Changing a minibinder against a Bacillales nucleotidyltransferase domain protein

The target is a polymerase beta nucleotidyltransferase domain-containing protein from Bacillales: MKDERREQLLKQLRGIVTDVLDSENVQVYLFGSWARKEEKGSSDIDIAINPGDGEISPKKWLELLEKVEESTIPYNADIVDMKKVNVKLGESIKREGILWKDFKNE

The starting design is a 76-residue minibinder: QRDERRERAAEYRSQAGRLVAFVLRKESRYRRKRRRARDYFGDDGERADRRRAYLRTLRELVLRYVDMAIEIAQQQ

Folding the sequences together gives this model.
Amino acid sequence: MKDERREQLLKQLRGIVTDVLDSENVQVYLFGSWARKEEKGSSDIDIAINPGDGEISPKKWLELLEKVEESTIPYNADIVDMKKVNVKLGESIKREGILWKDFKNE
Amino acid sequence: QRDERRERAAEYRSQAGRLVAFVLRKESRYRRKRRRARDYFGDDGERADRRRAYLRTLRELVLRYVDMAIEIAQQQ
């Protein structure tokens, strides 16, 4: 039996994040307890942005943060720049994260 | 034009201010959660790394907006 509420919430959040970042050449991962299906009632939703060799403009970052904060999602969402994580965390995200958006093909 | 540049600089300062307020709310939230987690979960490693990465992301974004505002002001 599927937790339909969990999936709808993640679909909503994924939609917000990927819509804001649609024009950007970045990867987006869900990671942490929500990716492992170990979330508790107070667990934060952890999202990582991997800009690869590029970067995301400050304006785009602000838009992303504000749209997620203003959403009806009843959980705190933390969105990290993978350029700002230590090596151990970065490897964990790439290994265990669920890819929500990939780099654009060329 | 000086008026257009002043408006852009003011906008960047306003955006930086909104980001600072955002950072303060998140830091307060993390301080409360870290205190509770220490008592019950005992896992400071990965959670602390995630918190530090997110706060670093936000703080560096604030600095980018401040830098943009200063850069525009110096063109005047």

All structures and effects on binding are computed, and none has been tested by experiment.

Two binder helices lie against the target. Binder L19, F22, L61 and Y65 cover a largely hydrophobic patch formed by target P58, W61, L62 and L65. Binder Y54 and T57 follow the target strand from D78 to D81, while binder R29 and K33 reach polar loops around target N76 and D44. Each design below alters the parent sequence, meaning the best one so far, and changes always refer to binder residues.

1. L61E puts a carboxylate in place of a leucine resting on target P58 and W61. Computed binding drops sharply, and the model cannot place the binder reliably. Burying a charge against these nonpolar rings is probably costly.

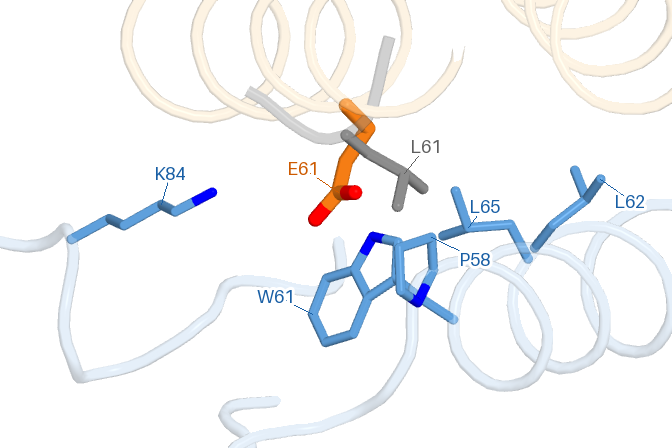
L61E near target P58 and W61, with the old side chain gray, the new one orange and target residues blue. Only one of the repeated predictions is pictured each time, with dashes for its possible hydrogen bonds; the description keeps to bonds found in a majority of the models.

2. L19Y enlarges a first-helix leucine that touches target L62. By the model, this design is far less likely to bind. No dependable pose emerges, perhaps because the bulky phenol does not fit the leucine's space.

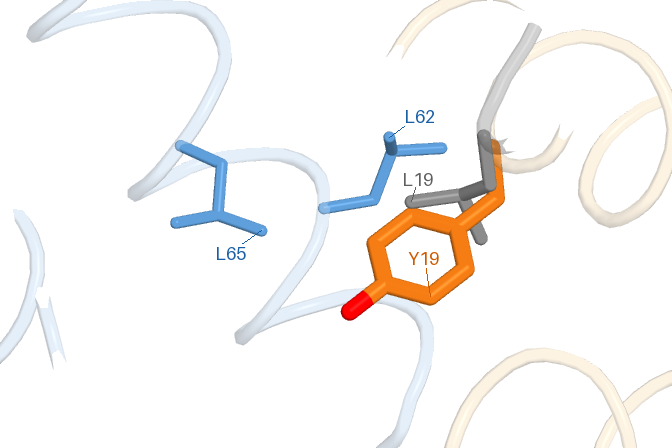
L19Y beside target L62 and L65.

3. R29H replaces an arginine lying against target N76. Computed binding holds level, and the parent sequence stays. The histidine keeps that contact and hydrogen-bonds to target D44, with no evident net benefit.

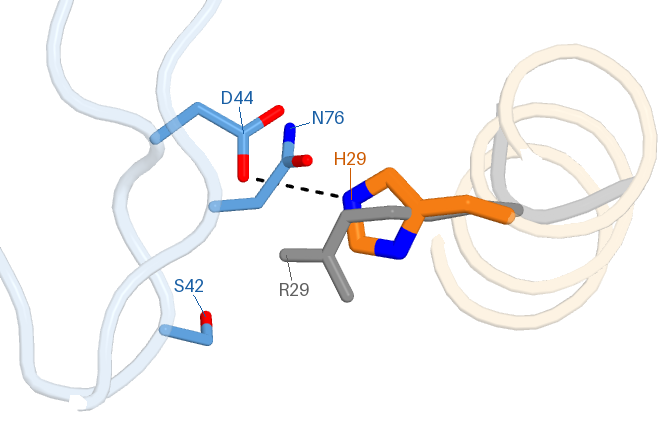
R29H with target S42, D44 and N76.

4. E46Q/T57Q changes a glutamate paired with target R36 and a threonine that touches target W61 and bonds to the D81 backbone. The modelled interface improves, and both changes are carried forward. Binder Q46 only grazes the target, while Q57 hydrogen-bonds to the backbone of target I79 and D81. A longer amide may suit this strand, though neither change is tested alone.

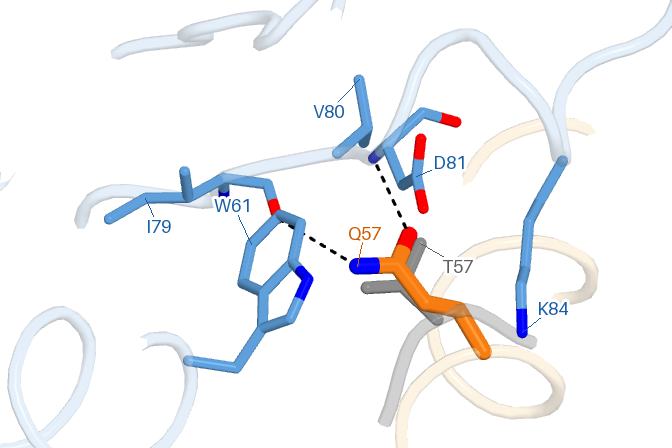
T57Q with target W61, I79, V80, D81 and K84.

5. R47Q neutralizes a second-helix arginine that has no lasting target contact. Computed binding goes up greatly, and the change joins the parent sequence. The glutamine makes no steady contact either. Elsewhere, binder R29 gains a bond to the target S42 backbone and binder K33 loses its salt bridge, shifts that do not explain so large a gain.

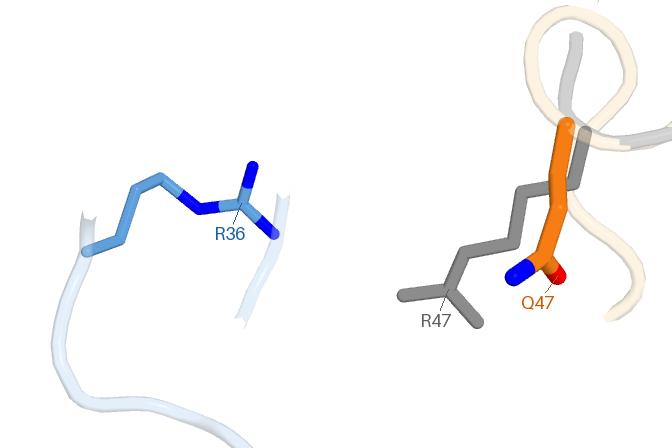
R47Q with target R36.

6. R29H/Y65F alters an arginine now contacting target S42, D44 and N76, and a tyrosine bonded to the backbone of target P58 and K59. The model finds this design more likely to bind, so it becomes the parent sequence. Binder H29 hydrogen-bonds to target D44 and N76, binder F65 lies over target P58, K59 and L62, and binder K33 and R51 gain salt bridges to target D44. The tyrosine hydroxyl appears dispensable, but the gain belongs to the pair.

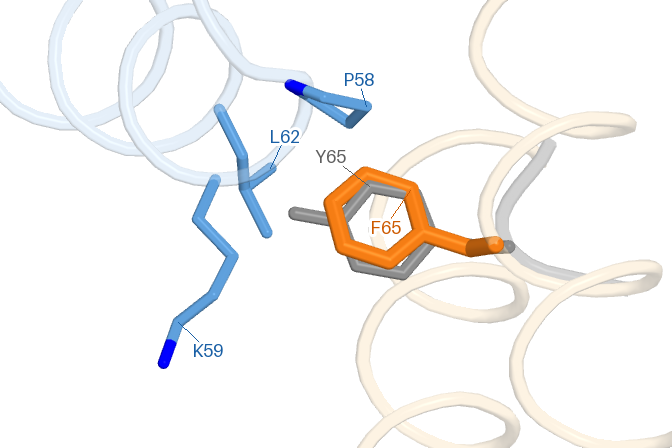
Y65F against target P58, K59 and L62.

7. Q15M/R50T replaces a glutamine touching target L62 and an arginine lying on target F31 and L89. The modelled interface deteriorates severely. With no reliable pose to inspect, this design cannot show which change is responsible.

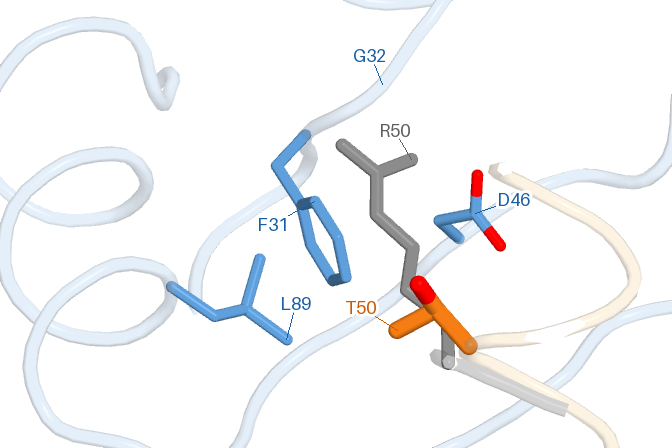
R50T overlaid on the parent's pose, near target F31, D46 and L89.

8. R51Q/R64Q removes two arginines, the first paired with target D44 and the second resting on target P58. Computed binding falls steeply. The binder has no convincing placement, possibly because losing both charges weakens its attraction to the acidic surface.

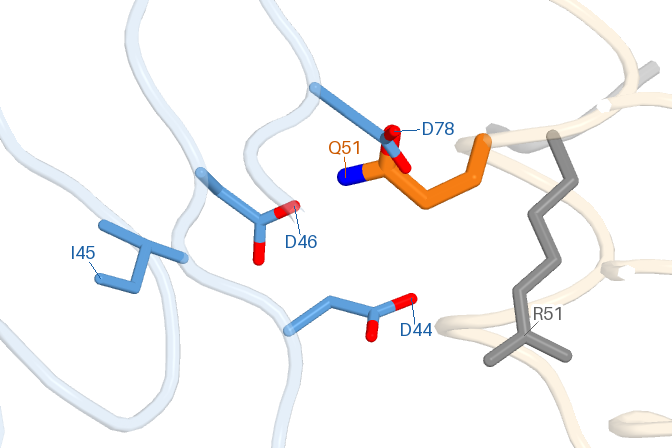
R51Q overlaid on the parent's pose, near target D44, D46 and D78.

9. R34M/R50T changes an arginine without steady target contact and the one on target F31 and L89. This design is less likely to bind, by the model. Binder T50 reaches only target F31, binder R51 loses its salt bridge, and binder Y54 loses a bond to the target I79 backbone. Either change could contribute.

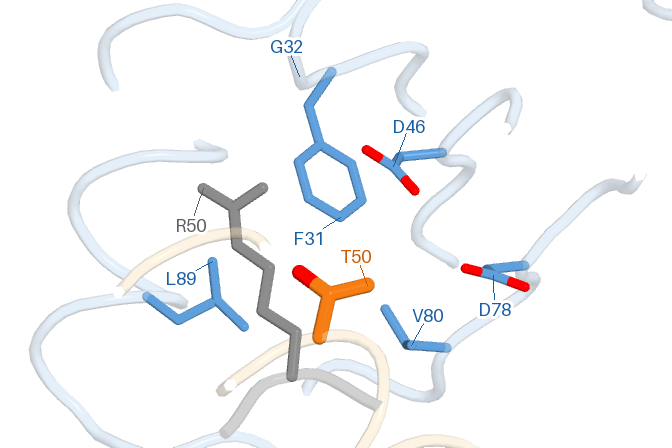
R50T with target F31, D46 and L89.

10. F22I swaps the ring lying on target L65 and E69 for a branched aliphatic side chain. Computed binding is about the same, and the change is not kept. Isoleucine touches both residues too, suggesting that a ring is unnecessary here.

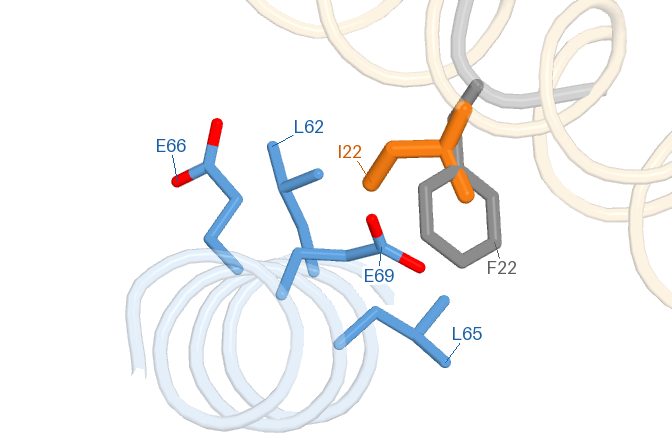
F22I beside target L65 and E69.

11. R51Q alone replaces the arginine paired with target D44. The model sees little difference, so the parent sequence stands. The glutamine has no stable target contact, which suggests that this salt bridge is expendable on its own.

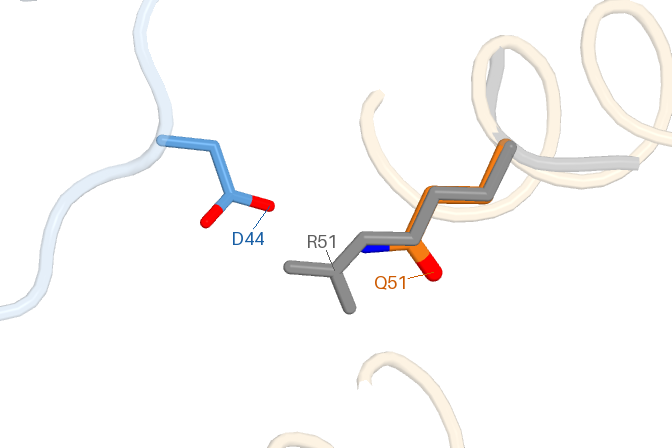
R51Q with target D44.

12. F22I/F41G changes the phenylalanine on target L65 and E69 and a loop phenylalanine with no regular target contact. The modelled interface is about as good as before, and neither change is adopted. Binder I22 still meets target L65, which may be enough, while binder G41 stays unengaged.

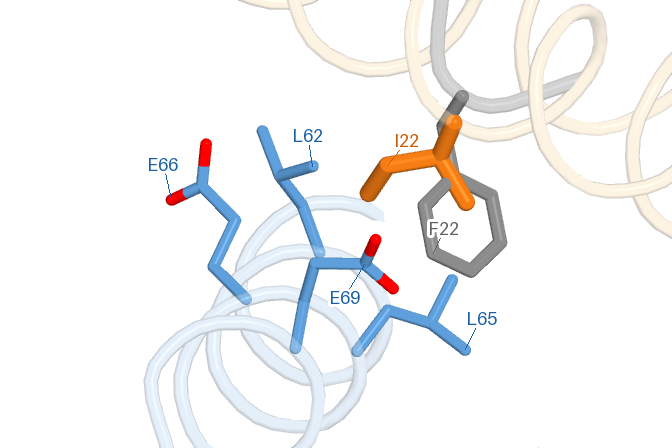
F22I with target L62, L65, E66 and E69.

13. A53S/R64Q alters an alanine that brushes target K84 and the arginine on target P58. Computed binding hardly moves, leaving the parent sequence in place. The serine bonds to the target K84 backbone, and the glutamine still touches P58. Each change from design 8 has now been tolerated without the other, pointing to their combination as the problem.

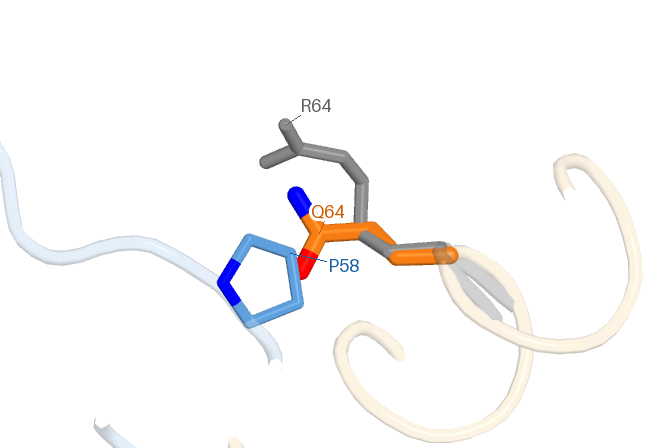
R64Q beside target P58.

14. H29R/F65I replaces the histidine bonded to target D44 and N76 and the ring covering target P58, K59 and L62. Computed binding goes down. Binder R29 pairs with target D44 while binder K33 and R51 lose their bridges to it, and the isoleucine misses target K59. Competition for the aspartate or reduced packing could be responsible.

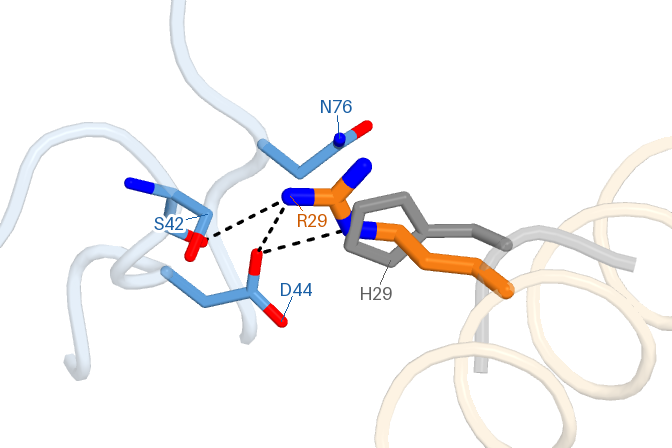
H29R with target S42, D44 and N76.

15. F41G/R50T changes the unengaged loop phenylalanine and the arginine on target F31 and L89. By the model, binding is about equally likely, and the parent sequence is retained. Binder T50 keeps only target F31, while binder Q46 gains contacts with target R36, L89 and S92 that may compensate. R50T is thus tolerable in some settings and cannot simply be blamed for designs 7 and 9.

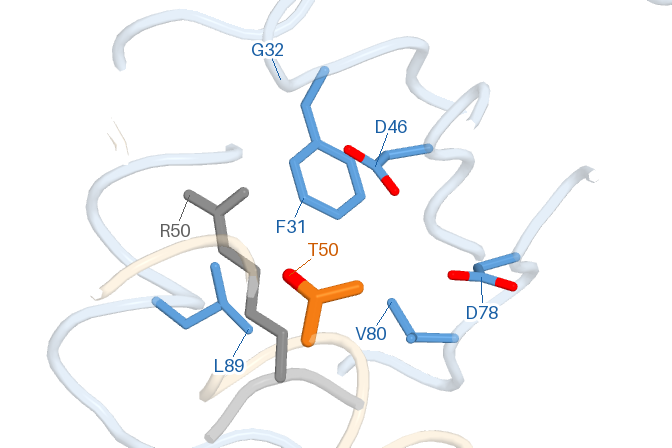
R50T near target F31, V80 and L89.

16. R25Y/L61A replaces an arginine paired with target E69 and the leucine on target P58 and W61. A large fall in computed binding follows, with no trustworthy pose. Lost leucine packing would agree with design 1, but the missing salt bridge may also matter.

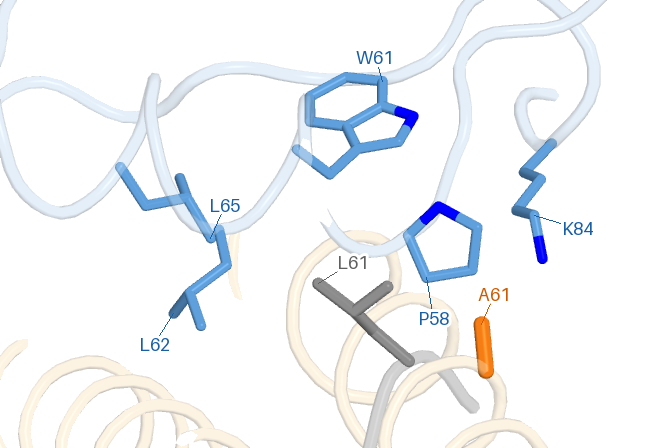
L61A overlaid on the parent's pose, near target P58 and W61.

17. F65V shrinks the side chain spanning target P58, K59 and L62. The modelled interface deteriorates. Valine reaches only L62, and binder R18 loses its salt bridge to target E66. As with isoleucine, a smaller branched side chain seems unable to cover this patch.

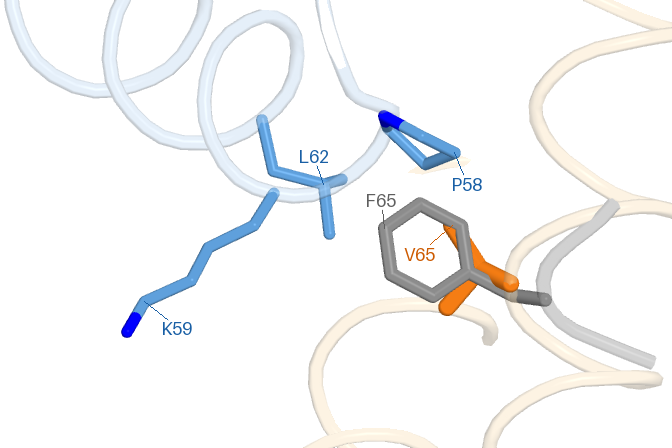
F65V with target P58, K59 and L62.

18. K33L replaces a lysine that hydrogen-bonds to target S42 and pairs with target D44. The model rates the design much less likely to bind and finds no reliable placement. Leucine offers neither charge nor side-chain hydrogen bonds, which probably makes it a poor partner for this polar loop.

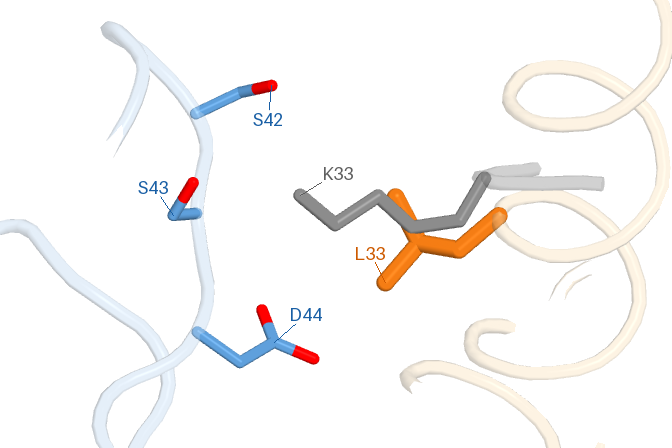
K33L overlaid on the parent's pose, near target S42, S43 and D44.

The best overall is design 6, carrying R29H/E46Q/R47Q/T57Q/Y65F, with a confidently modelled interface and computed binding far above the start. Its sequence is: QRDERRERAAEYRSQAGRLVAFVLRKESHYRRKRRRARDYFGDDGQQADRRRAYLRQLRELVLRFVDMAIEIAQQQ

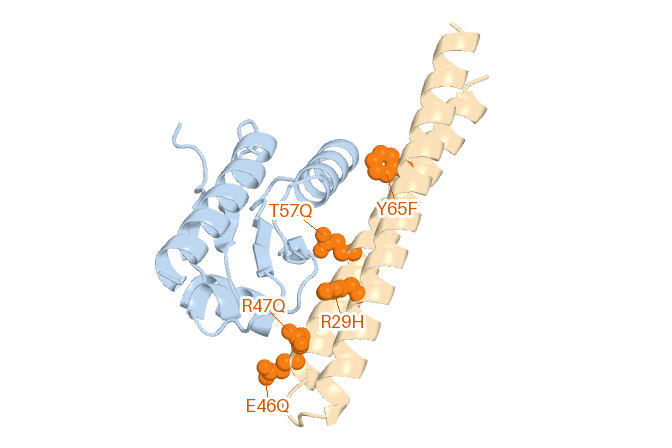
The final complex, with the target pale blue, the binder pale orange and side chains that differ from the start as orange spheres.

On the target helix from P58 to L65, the predictions favor well-fitted hydrophobic side chains: leucines at binder positions 19 and 61, an aromatic ring at 65, and phenylalanine or isoleucine at 22. Around target S42, D44 and N76 they favor polar partners, chiefly binder K33, accompanied by H29. Along the target strand, binder Y54 and Q57 supply hydrogen bonds to the backbone, with Q57 favored as a pair with Q46. Glutamine is also preferred to arginine at binder position 47, for reasons the contacts leave open.

The predictions argue against glutamate at binder position 61, tyrosine at 19, a small branched residue at 65, leucine at 33, and neutralizing binder R51 and R64 together.